The target is a TIGR02453 family protein from Cytophagales.

Target sequence: MNLSNSLQFLHALAANNSKEWMDANRSWYQECRQEFIAFVGELIQQMQAFDPGLAGIQAKDTIFRINRDIRFSNDKRPYKTNFGAAISEGGKHSANPSYYLHVQPGENFIGGGIYMPQAEVLKKIRQEVDYNPEELKKIVSEPNFRKVYGEIRGEKLKTAPKGYPKDHPNIEFLKLKSYVVLHELSDAEVTSDRLIEDAVSYFKAMKPFNDYLTVAVS

Starting minibinder sequence: MPRESKALARAALLGWFFNRLDDMSGKENARERRSFLKQFLRFFPDLDPEEREEYERLLMLADRLLD

Folding the sequences together gives this model.
């Protein structure tokens, strides 16, 4: 099981991004969408081995729509050129951490954590980092985590966040605006029959980080 | 991580951002969409000027929809 057909479709859509082309290729889109839903369903099923909290999540509810909202954009292309799925307790708009899969030719990746948390959520995360920094350090220092994700991403404030001294011993964690991890996937990886196996392994490596954030925002 | 990896991380996160934003396109999500756009503009003060103008226009139009 891989997403080769989806990459071919998205490549063609990017070159022919119009309602007329999509209408003429609707059956190809529906095939790719059903394949992506099936892929994410298998992914969720295997991920339950390390994250039983994902039980009951339906793959179809994790998938982002293909249509773009162009009412407010200079870019009037009607369709996205990616398939995305966000797997999270409470749904893809939840404040909870996510496991995110993004398929787009040349721009595929796996993501996780909490991207652009609301101010009240960010405050909770920073309180947890201040209270329990050693657990976060342990998580990000684990060799497999470092190999797959490197460091926590998310852009940083230029100065210390309000309420924390600039010389705080964990100031670099506190300065993060988001608490996310990323792993890039090549098109070759996305078209490989190893994709499920590799994605499950990458999400398993992310779970302690997502657990830390779940505690933080509880 | 190298500097180019940081730029790639931003590009990847923008893809995820647009997916979330487009899912908020309904009128029932207008307040959430506005809040998300404000937060995005605060989080990325060094956006390319053309990108920033596009998102600022989106925010202005979102405000008008809530009036």
């Amino acid at each position: 099981m891989n997403l080769s057909n989806s990459l071919q479709f998205l490549h063609a859509l990017a070159a022919n991004n119009s309602k007329e082309w999509m209408d003429a290729n609707r059956s190809w889109y529906q095939e790719c969408r059903q394949e992506f839903i099936a892929f994410v369903g298998e992914l969720i099923q295997q991920m339950q081995a390390f994250d039983p909290g994902l039980a009951g999540i339906q793959a179809k509810d994790t998938i982002f729509r293909i249509n773009r909202d162009i009412r407010f954009s200079n870019d009037k292309r009607p369709y996205k050129t990616n398939f995305g799925a966000a797997i999270s307790e409470g749904g893809k708009h939840s404040a909870n951490p996510s496991y995110y899969l993004h398929v787009q030719p040349g721009e595929n990746f796996i993501g996780g954590g909490i991207y652009m948390p609301q101010a009240e959520v960010l405050k909770k995360i920073r309180q947890e980092v201040d209270y329990n920094p050693e657990e976060l350090k342990k998580i990000v220092s684990e060799p497999n985590f470092r190999k797959v994700y490197g460091e926590i991403r998310g852009e940083k404030l230029k100065t210390a966040p309000k309420g924390y001294p600039k010389d705080h011993p964990n100031i670099e964690f506190l300065k993060l605006k988001s608490y996310v991890v990323l792993h890039e996937l090549s098109d070759a990886e996305v078209t490989s029959d190893r994709l499920i196996e590799d994605a499950v392994s990458y999400f398993k490596a992310m779970k302690p980080f997502n657990d830390y954030l779940t505690v933080a925002v509880s | 991580m190298p500097r180019e990896s940081k730029a790639l991380a931003r590009a990847a996160l923008l893809g995820w951002f647009f997916n979330r934003l487009d899912d908020m396109s309904g009128k029932e999500n207008a307040r959430e969409r506005r809040s998300f756009l404000k937060q995005f503009l605060r989080f990325f003060p060094d956006l390319d000027p053309e990108e920033r103008e596009e998102y600022e226009r989106l925010l202005m139009l979102a405000d008008r929809l809530l009036d």

All structures and binding effects here are model predictions, and experiments might show otherwise.

The first design mutates binder Gln39 to Val. In helix 2, this glutamine rests against target Met116 and Gln118 and hydrogen bonds to Gln118 and the backbone of Met116 and Pro117. The mutant is predicted to bind about as well as the starting sequence, which remains the baseline, the best design so far. Valine loses the hydrogen bonds but keeps the packing, suggesting that those bonds add little here.

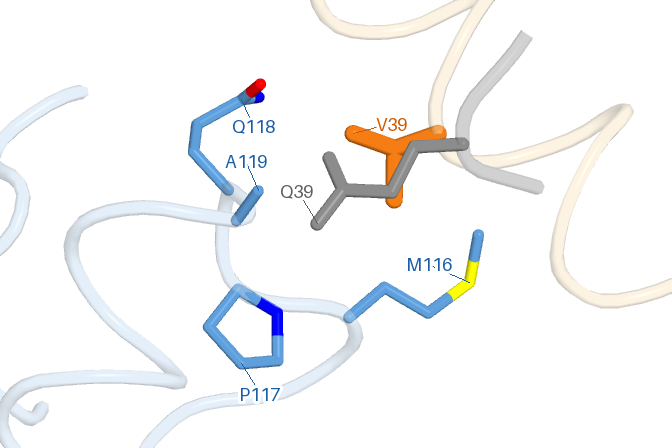
Gln39 to Val, with the old side chain in gray, the new one in orange, and target Met116, Pro117, Gln118 and Ala119 in blue. Each close-up shows one of several predicted models, with close polar atoms joined by dashes; the text follows the consensus of the predictions, so the two can differ.

The second design mutates binder Trp16 to Met in helix 1, where the indole lies against target Ser98, Tyr100, Gly111, Gly112 and Tyr115. With methionine in place, the target is predicted to be engaged less well than by the baseline. No reliable pose emerges, but a flexible chain probably cannot replace a broad ring over a surface of glycines and tyrosines.

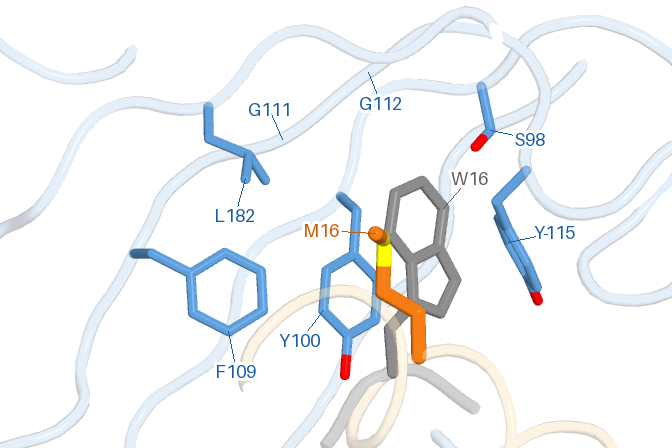
Trp16 to Met, with target Ser98, Tyr100, Gly111, Gly112 and Tyr115.

The next design combines binder Trp16 to Met with Asn19 to Pro. A turn beyond the tryptophan and its tyrosine-lined site, Asn19 touches target Phe64 and hydrogen bonds to Lys80, Asn82 and Tyr100. Predicted affinity falls sharply. The binder cannot be placed with confidence, but the loss exceeds that from Met16 alone, plausibly because proline both removes the bonding amide and disrupts the helix.

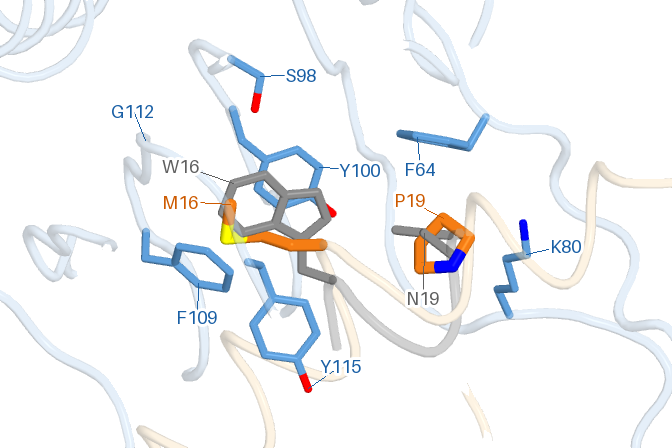
Trp16 to Met and Asn19 to Pro, with target Phe64, Lys80, Tyr100 and Tyr115.

Binder Leu13 to Ala shortens a helix 1 residue that contacts target Tyr115, Val180 and Leu182 and bonds to Tyr115 through its backbone. The alanine form is predicted to grip the target less tightly. Its pose is uncertain, though a methyl group would presumably leave this hydrophobic patch poorly covered.

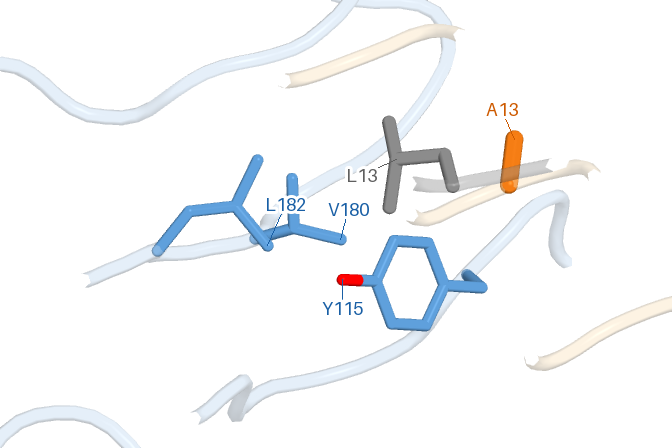
Leu13 to Ala, with target Tyr115, Val180 and Leu182.

The fifth design pairs binder Glu4 to Pro with Leu58 to Arg. Glu4, in the opening loop, has no lasting partner, while Leu58 in helix 3 leans on target Phe72. Computed binding improves, and both mutations enter the baseline. Pro4 sits against target Arg153 and Glu184 and makes a backbone hydrogen bond to Arg153, whereas Arg58 approaches the similarly charged target Arg68. Elsewhere, binder Arg3 meets target Gly150, binder Asp23 bonds to the backbone of target Arg65, and binder Asp22 loses its salt bridge to target Lys80. A stiffer, better seated loop could explain the gain, but neither mutation is tested alone.

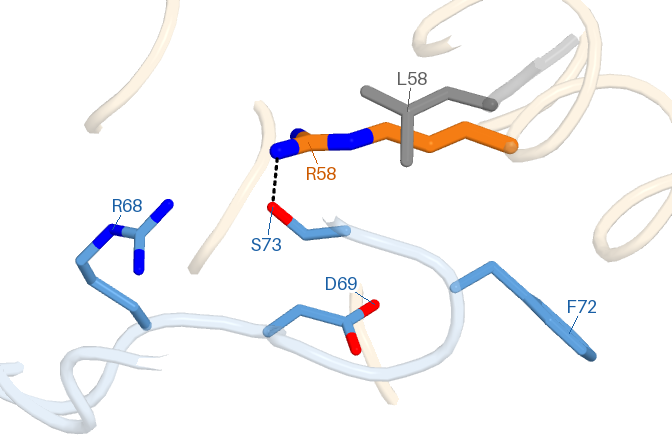
Leu58 to Arg, with target Arg68, Asp69, Phe72 and Ser73.

Binder Arg64 to Lys alters a helix 3 residue that only grazes target Phe72. This design is expected to bind much like the baseline, and arginine stays. Lysine makes no persistent contact, consistent with a position at the margin of the interface.

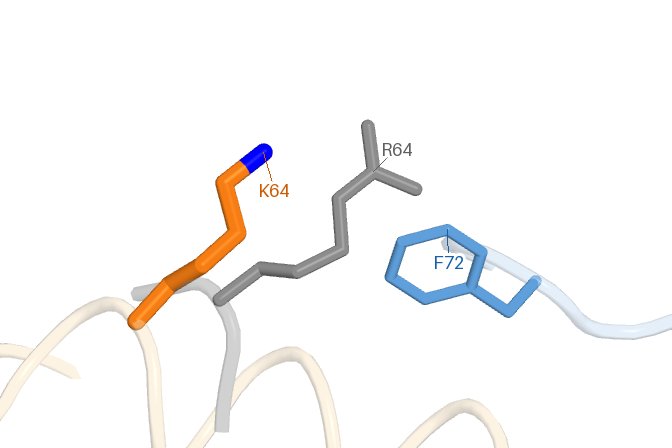
Arg64 to Lys, with target Phe72.

Binder Trp16 to Met is next applied to the current baseline, where the ring covers target Ser98, Tyr100, Gly112 and Tyr115. With this mutation, modelled engagement of the target is poorer. Methionine reaches target Tyr100, Phe109 and Tyr115 but misses Ser98 and Gly112. Binder Leu8 regains contact with target Glu184, and binder Asp22 its salt bridge to target Lys80, yet these apparently cannot make up for the missing ring.

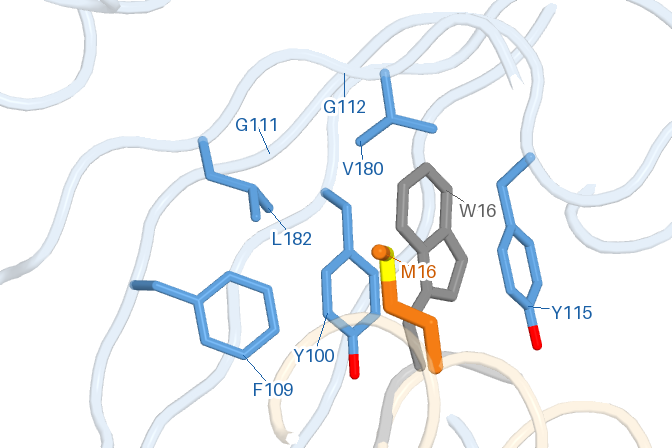
Trp16 to Met, with target Tyr100, Phe109, Gly112 and Tyr115.

The eighth design mutates binder Leu13 to Val and Phe17 to Glu. Both original residues touch target Tyr115, with the leucine also reaching Val180 and the phenylalanine Met116. Predicted affinity drops steeply. No dependable pose is available, and the effects cannot be separated, but shortening one side chain and charging its neighbour probably suits this largely nonpolar surface badly.

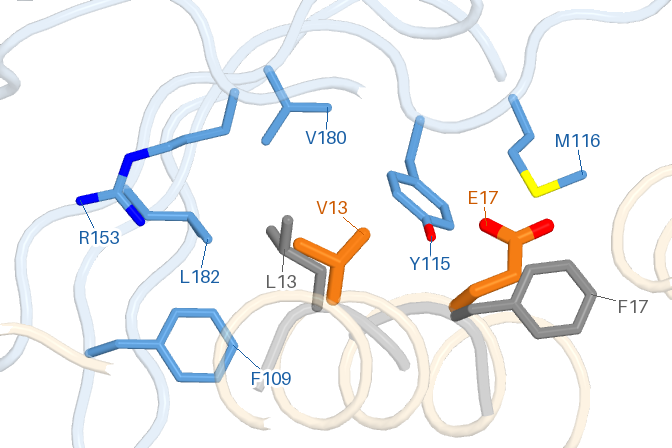
Leu13 to Val and Phe17 to Glu, with target Tyr115, Met116, Val180 and Leu182.

Binder Ser35 to Lys replaces a helix 2 residue that hydrogen bonds to target Gln118. The lysine form is predicted to hold the target about as tightly, and the baseline stands. Lysine merely brushes Gln118, so the serine's bond appears dispensable.

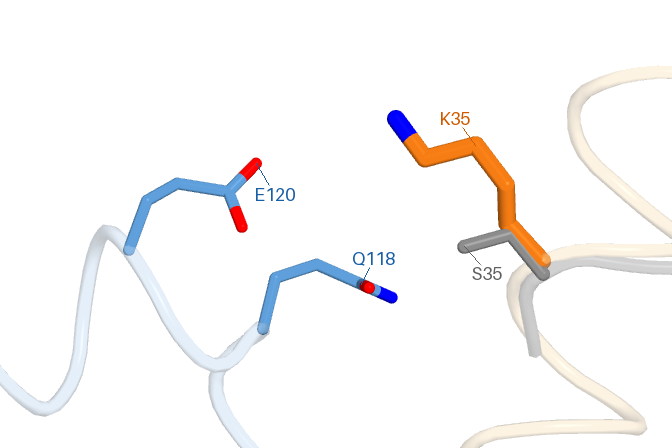
Ser35 to Lys, with target Gln118 and Glu120.

The tenth design mutates binder Leu8 to Gln, at a helix 1 position with no stable target contact in the baseline. Computed binding improves, and Gln8 is carried forward. It only skims target Glu184, while packing is lost between binder Pro4 and target Arg153 and between binder Asp22 and target Lys80. These contacts do not explain the gain, although a polar residue may suit this peripheral site.

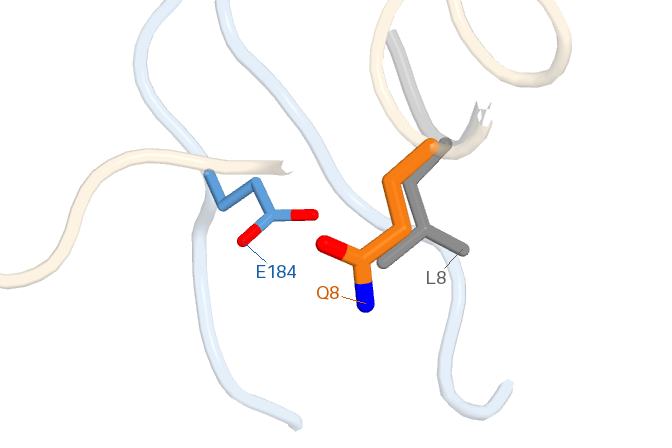
Leu8 to Gln, with target Glu184.

Binder Gln8 to Glu is then combined with Arg64 to Met. The glutamine lightly touches target Glu184, and the arginine has no regular partner. The design is predicted to bind much as the baseline does, and neither mutation is kept. Glu8 brings a negative charge near Glu184, and Met64 remains unengaged. Hydrogen bonds appear from binder Arg3 to the backbone of target Val148 and from binder Arg58 to target Ser73, so any repulsion may be mild or offset.

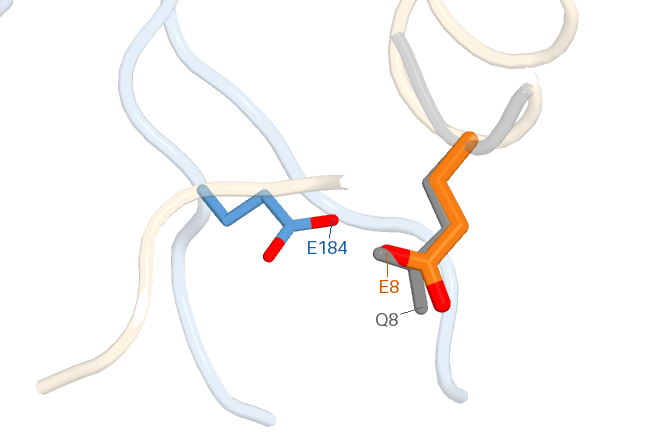
Gln8 to Glu, with target Glu184.

The twelfth design mutates binder Arg10 to Tyr and Leu61 to Phe. Arg10 in helix 1 forms a salt bridge with target Glu155, and Leu61 in helix 3 lies against target Arg71 and Phe72. With both in place, the target is predicted to be engaged less well. Phe61 keeps the same partners, but Tyr10 finds none. Among other shifts, binder Phe43 loses its backbone bond to target Lys177 and binder Phe44 its contact with target Met116, while binder Leu13 gains target Leu182. The missing salt bridge is a plausible cause, though it is not isolated.

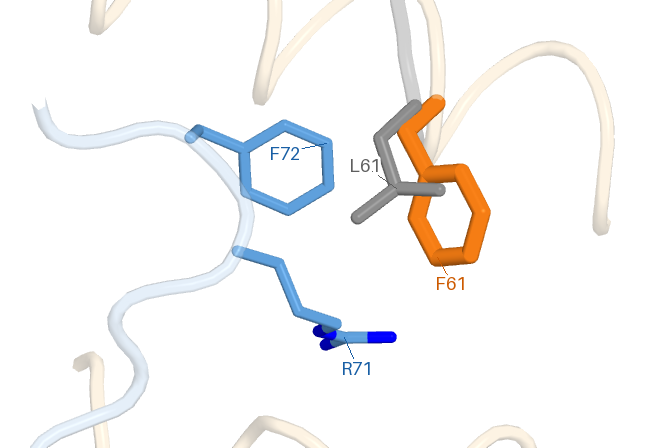
Leu61 to Phe, with target Arg71 and Phe72.

The following design joins binder Ala11 to Lys with Phe43 to Thr. Ala11 in helix 1 makes no sustained contact, whereas Phe43 at the end of helix 2 touches target Met116, Leu122 and Lys177 and bonds to Lys177 through its backbone. Predicted affinity rises, and both mutations are retained. Lys11 forms a salt bridge with target Glu107, while Thr43 keeps the backbone bond and rests against target Met116 and Glu155. The added charge pair may help, but the smaller residue at 43 could also contribute.

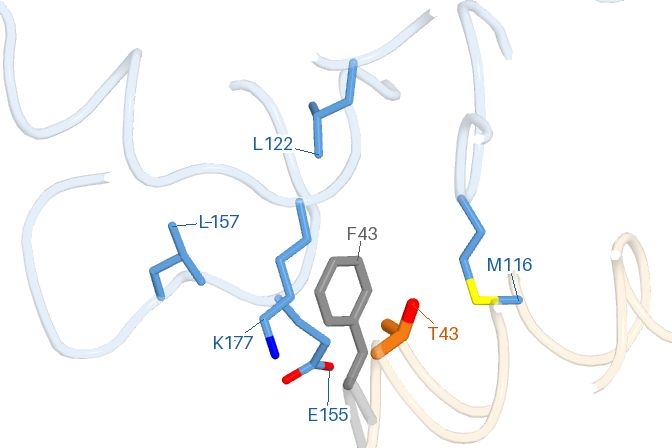
Phe43 to Thr, with target Met116, Leu122, Glu155 and Lys177.

Binder Gln39 to Val is made again on this baseline, where the glutamine contacts target Met116 and Gln118 and bonds to the backbone of Pro117. The valine form is predicted to grip more tightly and becomes the baseline. Valine keeps the packing without the hydrogen bond, and binder Asp23 loses a contact with target Arg65, neither of which explains the gain. Since the same mutation is neutral in the starting sequence, its benefit seems to depend on context, perhaps on binder Thr43 one turn away.

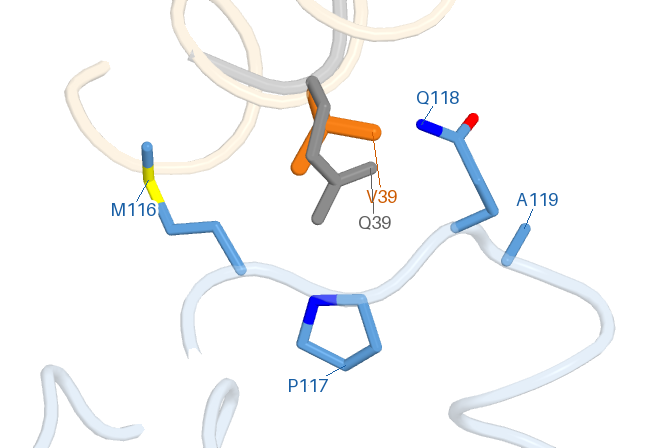
Gln39 to Val, with target Met116, Pro117, Gln118 and Ala119.

The fifteenth design mutates two binder loop residues, Pro2 to Arg and Phe44 to Met. Pro2 has no settled contact, while Phe44 lies against target Met116 and Glu155. Computed binding weakens relative to the baseline. Arg2 finds no steady partner, Met44 keeps the ring's neighbours, and binder Thr43 gains packing against target Lys177. The contacts leave the loss unexplained, though both replacements are more flexible than the originals.

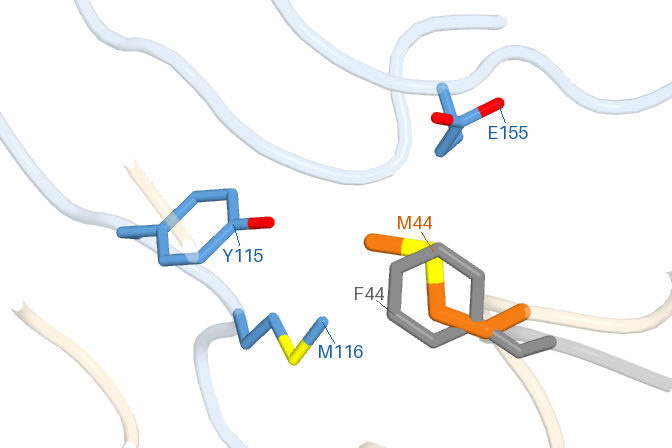
Phe44 to Met, with target Tyr115, Met116 and Glu155.

Binder Pro2 to Arg is next paired with Trp16 to Met. The proline is unengaged, and the tryptophan spans target Ser98, Tyr100, Gly111, Gly112 and Tyr115. This design is predicted to bind more loosely. Arg2 grazes target His183 and Glu184, Met16 retains only the tyrosines, and binder Arg3 loses its bond to the backbone of target Lys147. Removal of the indole probably contributes, since Met16 alone is unfavourable in earlier baselines.

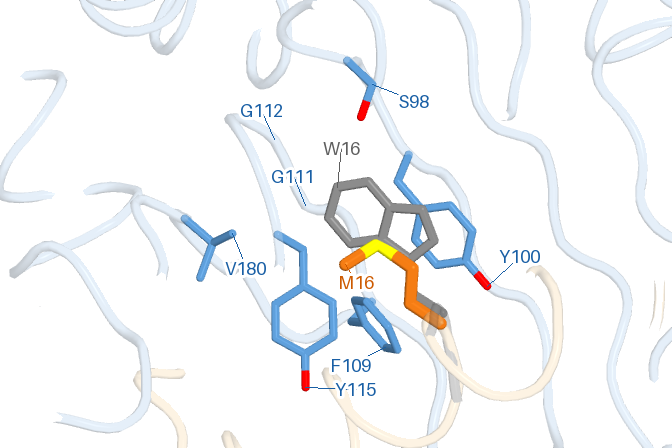
Trp16 to Met, with target Ser98, Tyr100, Gly111, Gly112 and Tyr115.

The best design overall is the fourteenth, which carries Glu4 to Pro, Leu8 to Gln, Ala11 to Lys, Gln39 to Val, Phe43 to Thr and Leu58 to Arg. It is predicted to bind far better than the starting sequence, with a confidently modelled interface.

Final binder sequence: MPRPSKAQARKALLGWFFNRLDDMSGKENARERRSFLKVFLRTFPDLDPEEREEYERRLMLADRLLD

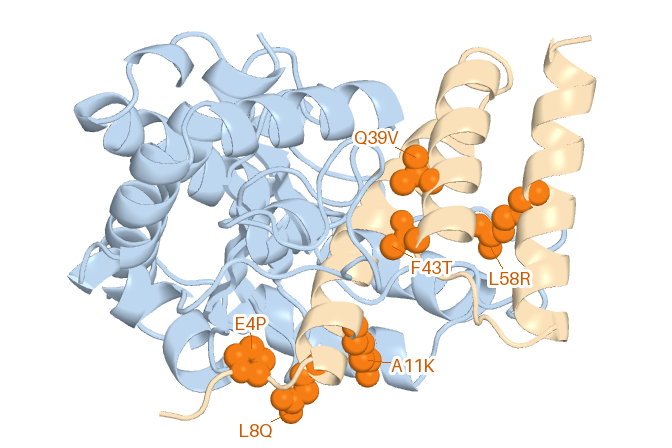
The final complex, with the target in pale blue, the binder in pale orange and the mutated side chains as orange spheres.

The predictions favour a binder anchored by helix 1. Position 16 calls for a broad aromatic ring over target Tyr100, Gly111, Gly112 and Tyr115, position 13 for leucine-sized bulk against target Tyr115 and Val180, and position 19 for a helix-compatible residue, here an asparagine bonding to target Lys80, Asn82 and Tyr100. Paired mutations suggest, less firmly, a hydrophobic residue at 17 and positive charges at 10 and 11, facing target Glu155 and Glu107 respectively.

Around this core, the favoured binder surrounds target Met116 with compact Val39 and Thr43 and aromatic Phe40 and Phe44, and has proline at 4 and a polar residue at 8. Binder positions 35 and 64 tolerate the replacements tried. The predictions argue against shrinking Trp16 or Leu13 and against proline within helix 1, and more tentatively against charging position 17, removing the Arg10 salt bridge, or combining arginine at 2 with methionine at 44.